# Mutations in a minibinder designed against an RNA polymerase beta subunit sequence

Target sequence: MPNTEIPTEKRAAALESKRRFHEVTCGLSTRIRPEFARLEFTVGSVGAVMMPAHIGALVKARMLAQPYGQAGPIVSHPRSKRWTLLVRPDIPYDIPLFAELNRDNVSVVPIGSEVPLPSPFAQPLSYREWVLEPIDDFQPSGLAVVNMIRSCVSLLRR

Starting binder sequence: MTLKEIVKKVKDNLDLLFSLADQLALIAIATEDLSPEEIEEKLRKVFKDLGVSEENIDKAMYVVSFRLKYPDDPSVTYDQTYNYGISKIS

The target was a sequence from DNA-directed RNA polymerase subunit beta of Nocardia brasiliensis, possibly a single domain, and the binder was a helical protein of 90 residues. All structures and rankings were computed, so they describe the predicted quality of an interface and were never checked by experiment.

The site combined a largely nonpolar patch (target Tyr93, Ile95, Phe98, Pro110 and Ile111), a polar stretch (target Asn102, Arg103 and Asn105), and a region around target Met50 and His77 bordered by arginines. Binder helix 1 lay on the patch, helix 2 ran across the site, and helix 5 reached target Arg103. Each candidate was made from and compared with the reference, meaning the best design so far. Residues belong to the binder unless assigned to the target.

## Helix 2 and its surroundings

The first candidate combined leucine 16 to phenylalanine, alanine 30 to tyrosine, aspartate 33 to phenylalanine and tyrosine 78 to asparagine, and ranked far worse. No reliable binding arrangement was predicted. In the reference, Leu16 lay against target Ile95, Ala30 against target Met50 and His77, and Tyr78 against target Ala99, Asn102 and Arg103. Asp33 formed salt bridges with target Arg38 and Arg128, which phenylalanine cannot do.

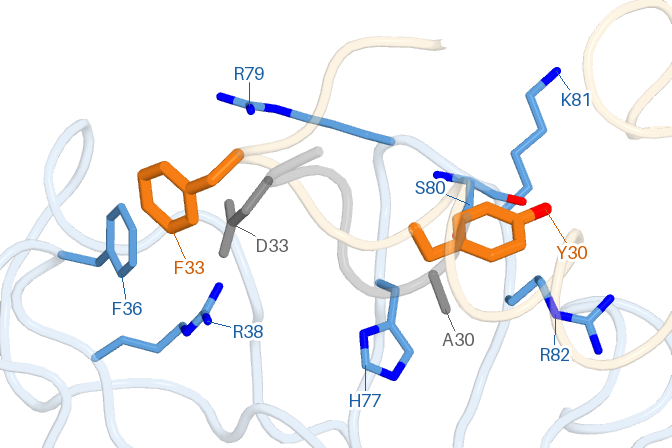
Alanine 30 to tyrosine and aspartate 33 to phenylalanine are overlaid on the reference pose near target Arg38, His77 and Arg82, with old side chains gray, new ones orange and target residues blue. These views use one predicted model apiece and draw its polar contacts as dashes; the description keeps to bonds found in a majority of the models.

Leucine 16 to phenylalanine alone also ranked far worse, again without a dependable model of the complex. The rigid ring may not fit where leucine met target Ile95. This mutation could have accounted for the previous result by itself, leaving its three companions unjudged.

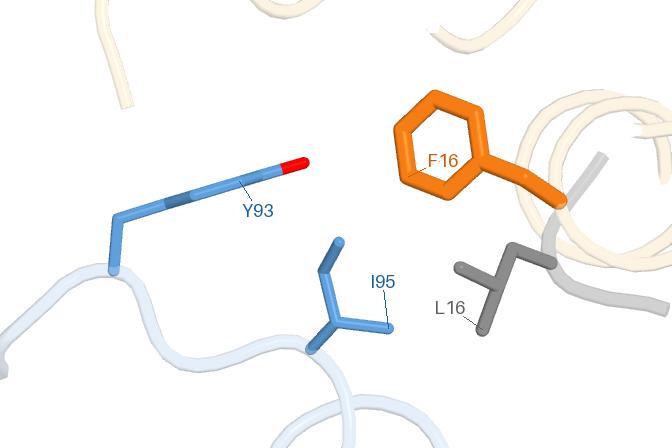
Leucine 16 to phenylalanine is shown with target Tyr93 and Ile95.

Changing leucine 24 to aspartate gave a far worse rank and no credible docking. Leu24 had made no lasting contact with the target, so the cause may have been structural: aspartate favors helices less than leucine and is costly to bury.

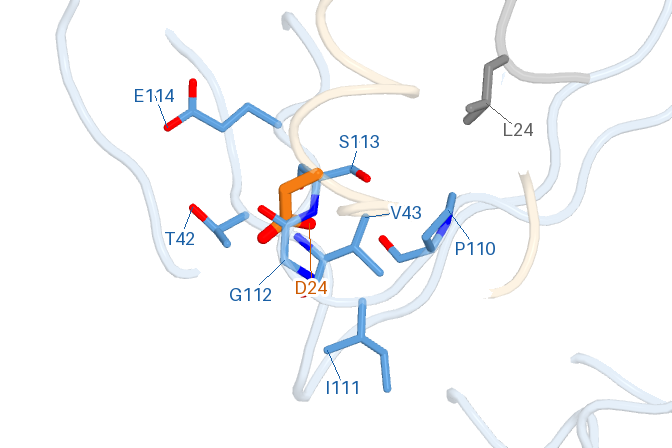
Leucine 24 to aspartate is overlaid on the reference pose near target Pro110, Ile111 and Glu114.

Threonine 2 to histidine, serine 19 to threonine, isoleucine 27 to tyrosine and threonine 31 to phenylalanine together ranked far worse. Phe31 gained broad packing, including on target Met50, His77 and Pro116, but Tyr27 lacked isoleucine's contacts with target Ser107 and Val109. The binder shifted, and its first three residues left the nonpolar patch. The larger rings may have levered it out of position.

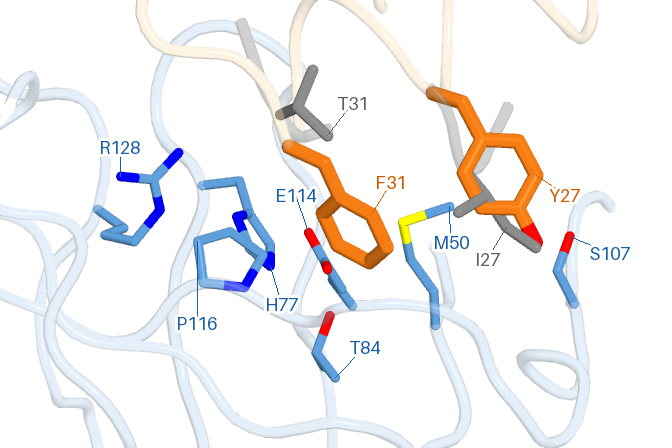
Threonine 31 to phenylalanine and isoleucine 27 to tyrosine are shown with target Met50, His77, Ser107 and Pro116.

## The nonpolar patch and the loop before helix 5

With isoleucine 6 to leucine and threonine 77 to proline, the design ranked better and became the reference. Leu6 kept the packing on target Tyr93 and Pro110 and added target Phe98, while Pro77, like threonine, only grazed target Arg103. Val10 gained target Ile95, although Asp79 lost its salt bridge to target Arg103. Better filling of the patch or a stiffer loop could explain the gain.

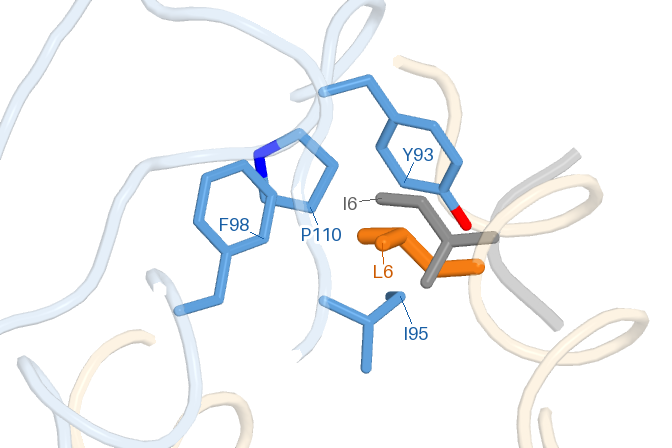
Isoleucine 6 to leucine is shown with target Tyr93, Ile95, Phe98 and Pro110.

A candidate carrying methionine 1 to alanine, leucine 6 to glutamate, leucine 16 to lysine and aspartate 73 to glutamate ranked far worse and could not be placed with confidence. It shortened the side chain on target Tyr93 and put charges where two leucines had covered the patch, a probable penalty. Asp73 had bonded to target Asn105 through its backbone.

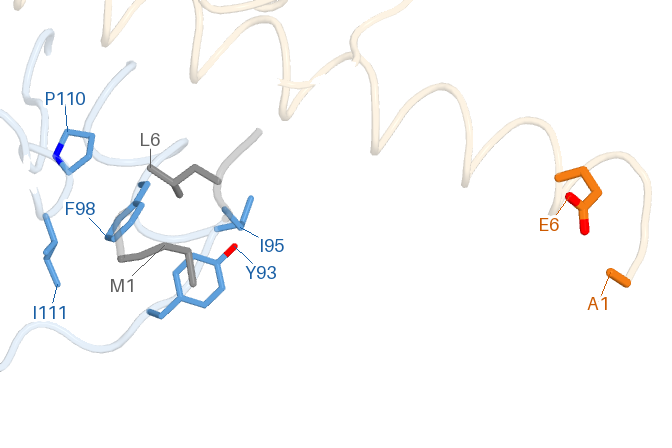
Leucine 6 to glutamate and methionine 1 to alanine are overlaid on the reference pose near target Tyr93, Phe98 and Pro110.

Proline 77 to aspartate ranked worse. Despite its opposite charge, aspartate made no stable contact with target Arg103. Ala30 also lost its backbone hydrogen bond to target His77, and Ser75 its packing on target Asn102, suggesting that proline had helped by shaping the loop.

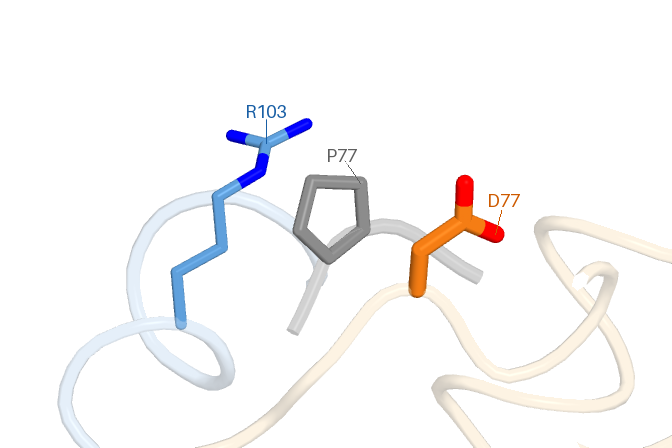
Proline 77 to aspartate is shown with target Arg103.

Glutamine 23 to methionine left the rank about the same and was not kept. The side chain moved from target Asn102 to target Phe98, Ser107 and Pro110, a setting suited to methionine. Leu6 meanwhile lost target Tyr93 and Pro110, so the gains and losses may have cancelled.

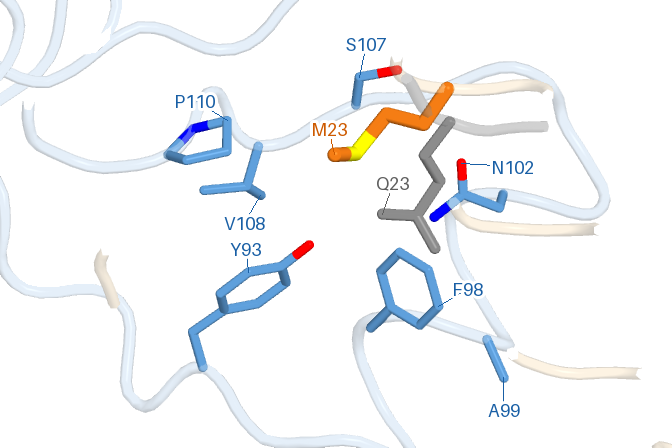
Glutamine 23 to methionine is shown with target Phe98, Asn102, Ser107 and Pro110.

When methionine 1 was changed to phenylalanine, the candidate ranked far worse. Phe1 retained the packing on target Tyr93 and the backbone hydrogen bond to target Ile111, and added target Phe98, Val108 and Pro110. Farther away, however, Asp73 and Ser75 lost hydrogen bonds to target Asn105 and Asn102. Accommodating the ring may have loosened this polar region.

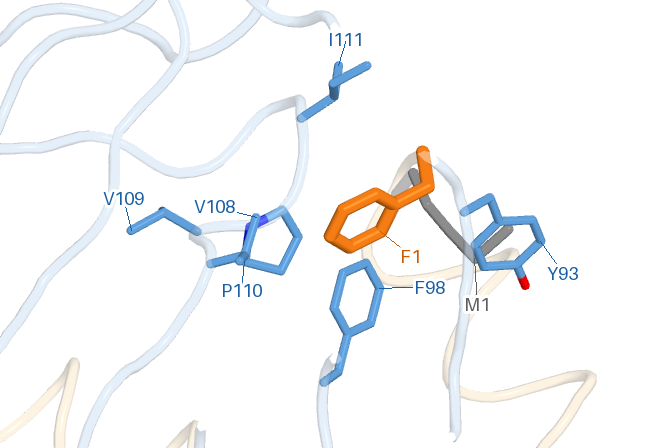
Methionine 1 to phenylalanine is shown with target Tyr93, Phe98, Val108 and Pro110.

## The edges of the interface

Glutamate 32 to serine ranked better and was carried into the new reference. Both side chains only brushed target Arg128. Val76 gained packing on target Asn102 and Arg103, while the salt bridge from Asp33 to target Arg128 disappeared. These contacts did not clearly explain the improvement.

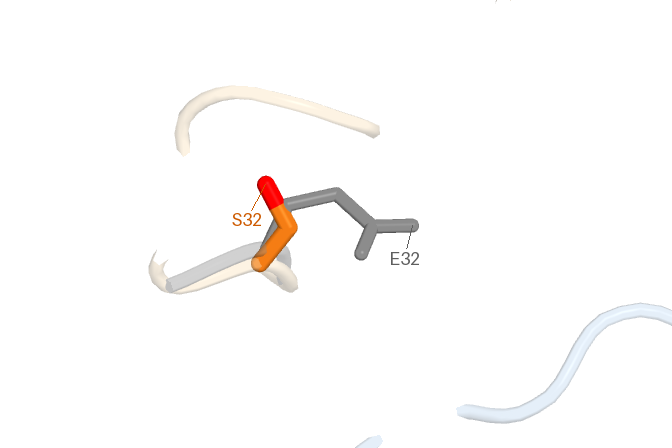
Glutamate 32 to serine is shown, with no target residue close enough to draw.

The pairing of lysine 9 to glutamine with aspartate 72 to lysine ranked far worse. Lys9 had rested on target Tyr93, whereas glutamine only skimmed target Ile95. The charge reversal at position 72 removed a salt bridge with target Lys81 and may have introduced repulsion. Either change could have been responsible.

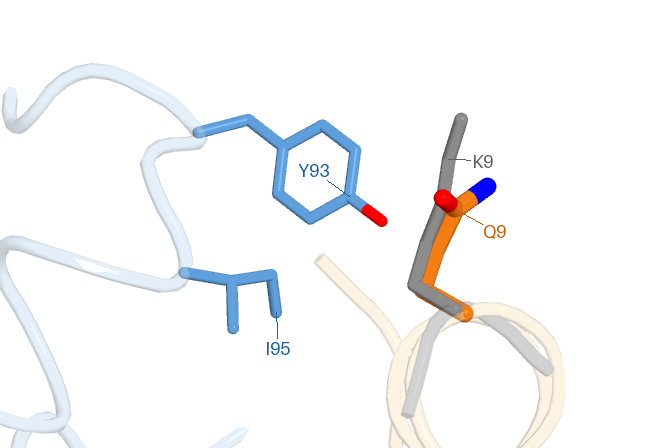
Lysine 9 to glutamine is shown with target Tyr93 and Ile95.

Tyrosine 78 to phenylalanine, together with serine 90 to asparagine, ranked worse. In this reference Tyr78 formed a hydrogen bond with target Asn102, but phenylalanine, lacking the hydroxyl, held no persistent contact. Position 90 did not engage the target in either form.

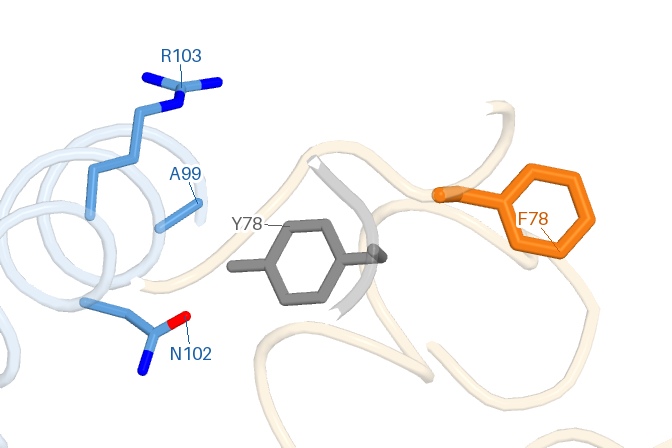
Tyrosine 78 to phenylalanine is shown with target Ala99, Asn102 and Arg103.

The combination of glutamate 5 to serine, leucine 26 to methionine, aspartate 72 to glycine and aspartate 79 to asparagine ranked far worse, with no trustworthy pose. It removed the charges that had paired Asp72 with target Lys81 and, in this reference, Asp79 with target Arg103. It also altered the side chain lying on target Arg82 and Asn105. Glu5 had been only marginally in touch with target Tyr93.

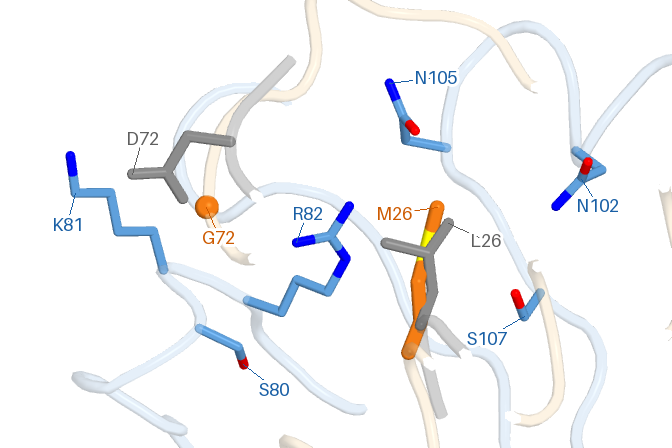
Leucine 26 to methionine and aspartate 72 to glycine are shown with target Lys81, Arg82 and Asn105.

## Around target Asn102 and Asn105

Serine 19 to asparagine ranked worse. The new amide kept serine's packing on target Ala99 and added a hydrogen bond to target Asn102. However, Val76 lost target Asn102 and Arg103, and Ile27 lost target Val109, so the bond may not have repaid the rearrangement.

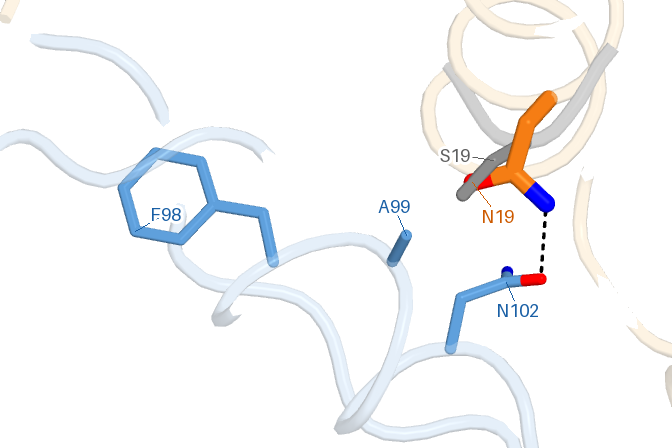
Serine 19 to asparagine is shown with target Phe98, Ala99 and Asn102.

Lysine 9 to glutamine with leucine 26 to glycine produced a far worse rank. Gln9 packed on and hydrogen-bonded to target Tyr93, but Gly26 gave up leucine's packing on target Arg82 and Asn105. Asp22 also lost its hydrogen bond to target Asn102. Glycine probably left a gap and weakened helix 2.

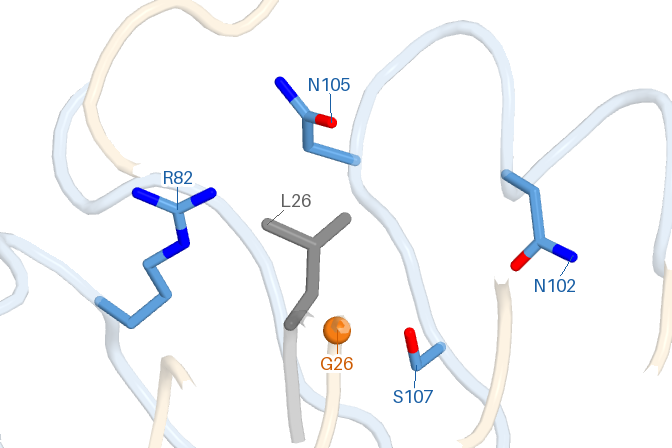
Leucine 26 to glycine is shown with target Arg82, Asn105 and Ser107.

Lysine 9 to glutamine with leucine 26 to glutamine likewise ranked far worse. Gln26 reached target Asn105 but not target Arg82, and Gln9 made no sustained contact. Leucine may be better shaped to lie along the arginine's nonpolar stem, although neither position was ever changed alone.

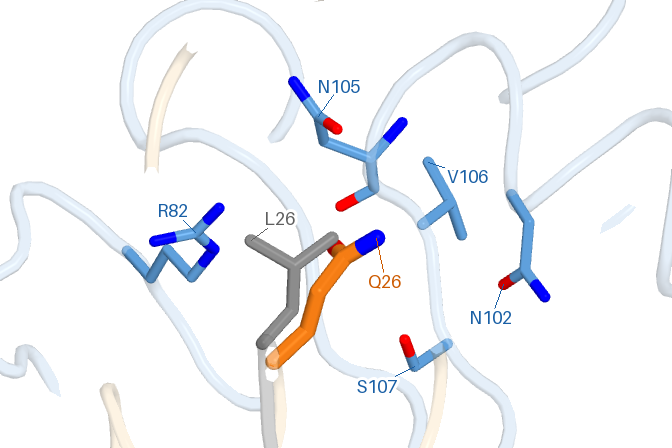
Leucine 26 to glutamine is shown with target Arg82, Asn102 and Asn105.

On its own, tyrosine 78 to phenylalanine ranked far worse. The hydrogen bond to target Asn102 again vanished, and Val76 lost its packing on target Asn102 and Arg103. This pointed to a role for the hydroxyl, though the contacts did not show why the drop was smaller with Asn90 present.

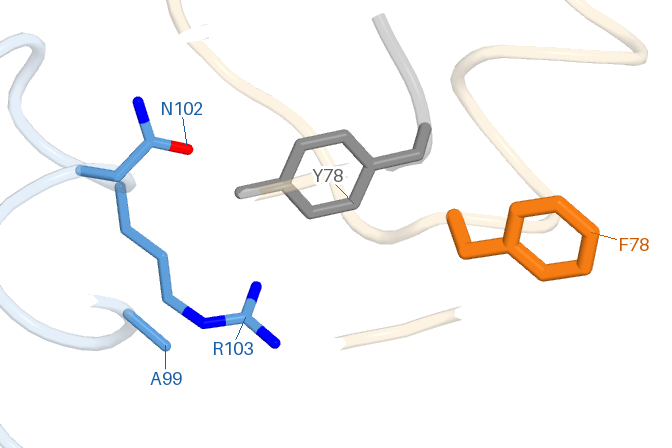
Tyrosine 78 to phenylalanine, as a single mutation, is shown with target Ala99, Asn102 and Arg103.

Lysine 8 to glutamate, serine 19 to asparagine, leucine 50 to tyrosine and proline 71 to alanine together ranked better, and all were retained. Asn19 packed on target Ala99 and Asn102 and formed hydrogen bonds with both. Positions 8 and 50 made no lasting target contact, and Ala71 just reached target Ser80. Pro74 gained packing on target Lys81 as Asp72 lost its salt bridge there, while Asp33 and Arg67 regained bonds to target Arg128 and Asn105, respectively. Since Asn19 alone had ranked worse, the gain appeared to depend on one or more of its companions.

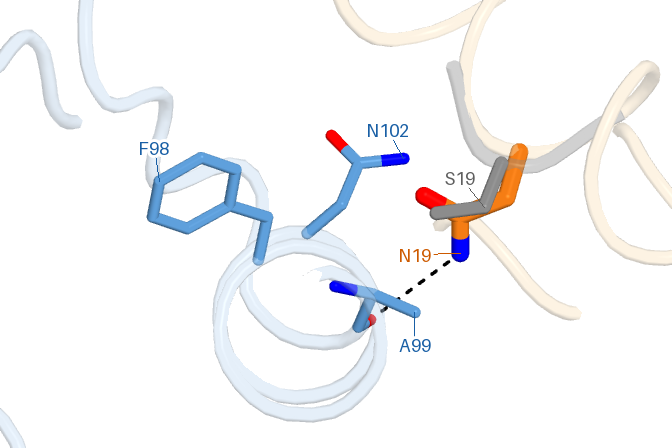
Serine 19 to asparagine, within the combined candidate, is shown with target Phe98, Ala99 and Asn102.

## What the target wants from a binder

That candidate was the best overall. It ranked far better than the start and had a confidently predicted interface, carrying the mutations Leu6, Glu8, Asn19, Ser32, Tyr50, Ala71 and Pro77.

Final binder sequence: MTLKELVEKVKDNLDLLFNLADQLALIAIATSDLSPEEIEEKLRKVFKDYGVSEENIDKAMYVVSFRLKYADDPSVPYDQTYNYGISKIS

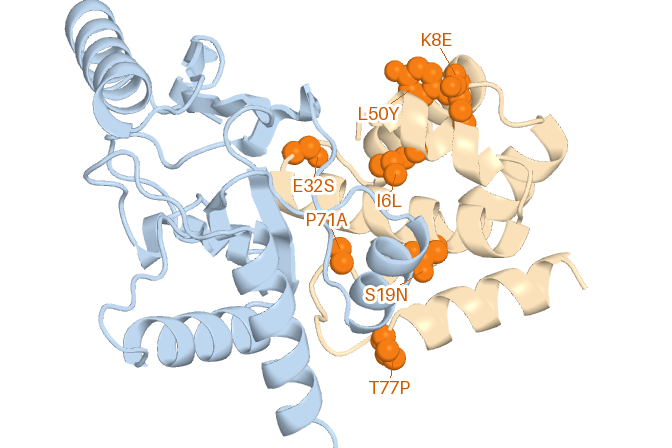
The final complex is shown with the target pale blue, the binder pale orange and side chains that differ from the start as orange spheres.

The predictions favored aliphatic side chains on the target's nonpolar patch, supplied by Met1, Leu3, Leu6, Val10 and Leu16. Along helix 2, the best design kept Leu26 on target Arg82 and Asn105, Ile27 on target Met50 and Ser107, and small residues at positions 30 and 31.

At the polar stretch, the favored arrangement placed Asn19 and Asp22 as hydrogen-bond partners for target Asn102, although Asn19 was favored only in combination. Arg67 and the backbone of Pro74 and Val76 bonded to target Asn105. Acidic Asp33 met target Arg38 and Arg128, and Asp79 met target Arg103. Proline was preferred to aspartate at position 77, and tyrosine to phenylalanine at 78.

The clearest changes to avoid were phenylalanine at positions 1, 16 or 78 and aspartate at 24, each strongly disfavored alone. Charges on the nonpolar patch, rings at 27 and 31, and replacements of Lys9 or Leu26 ranked poorly too, but were tested only alongside other mutations. Added local contacts did not reliably improve predicted binding when they came with losses elsewhere in the interface.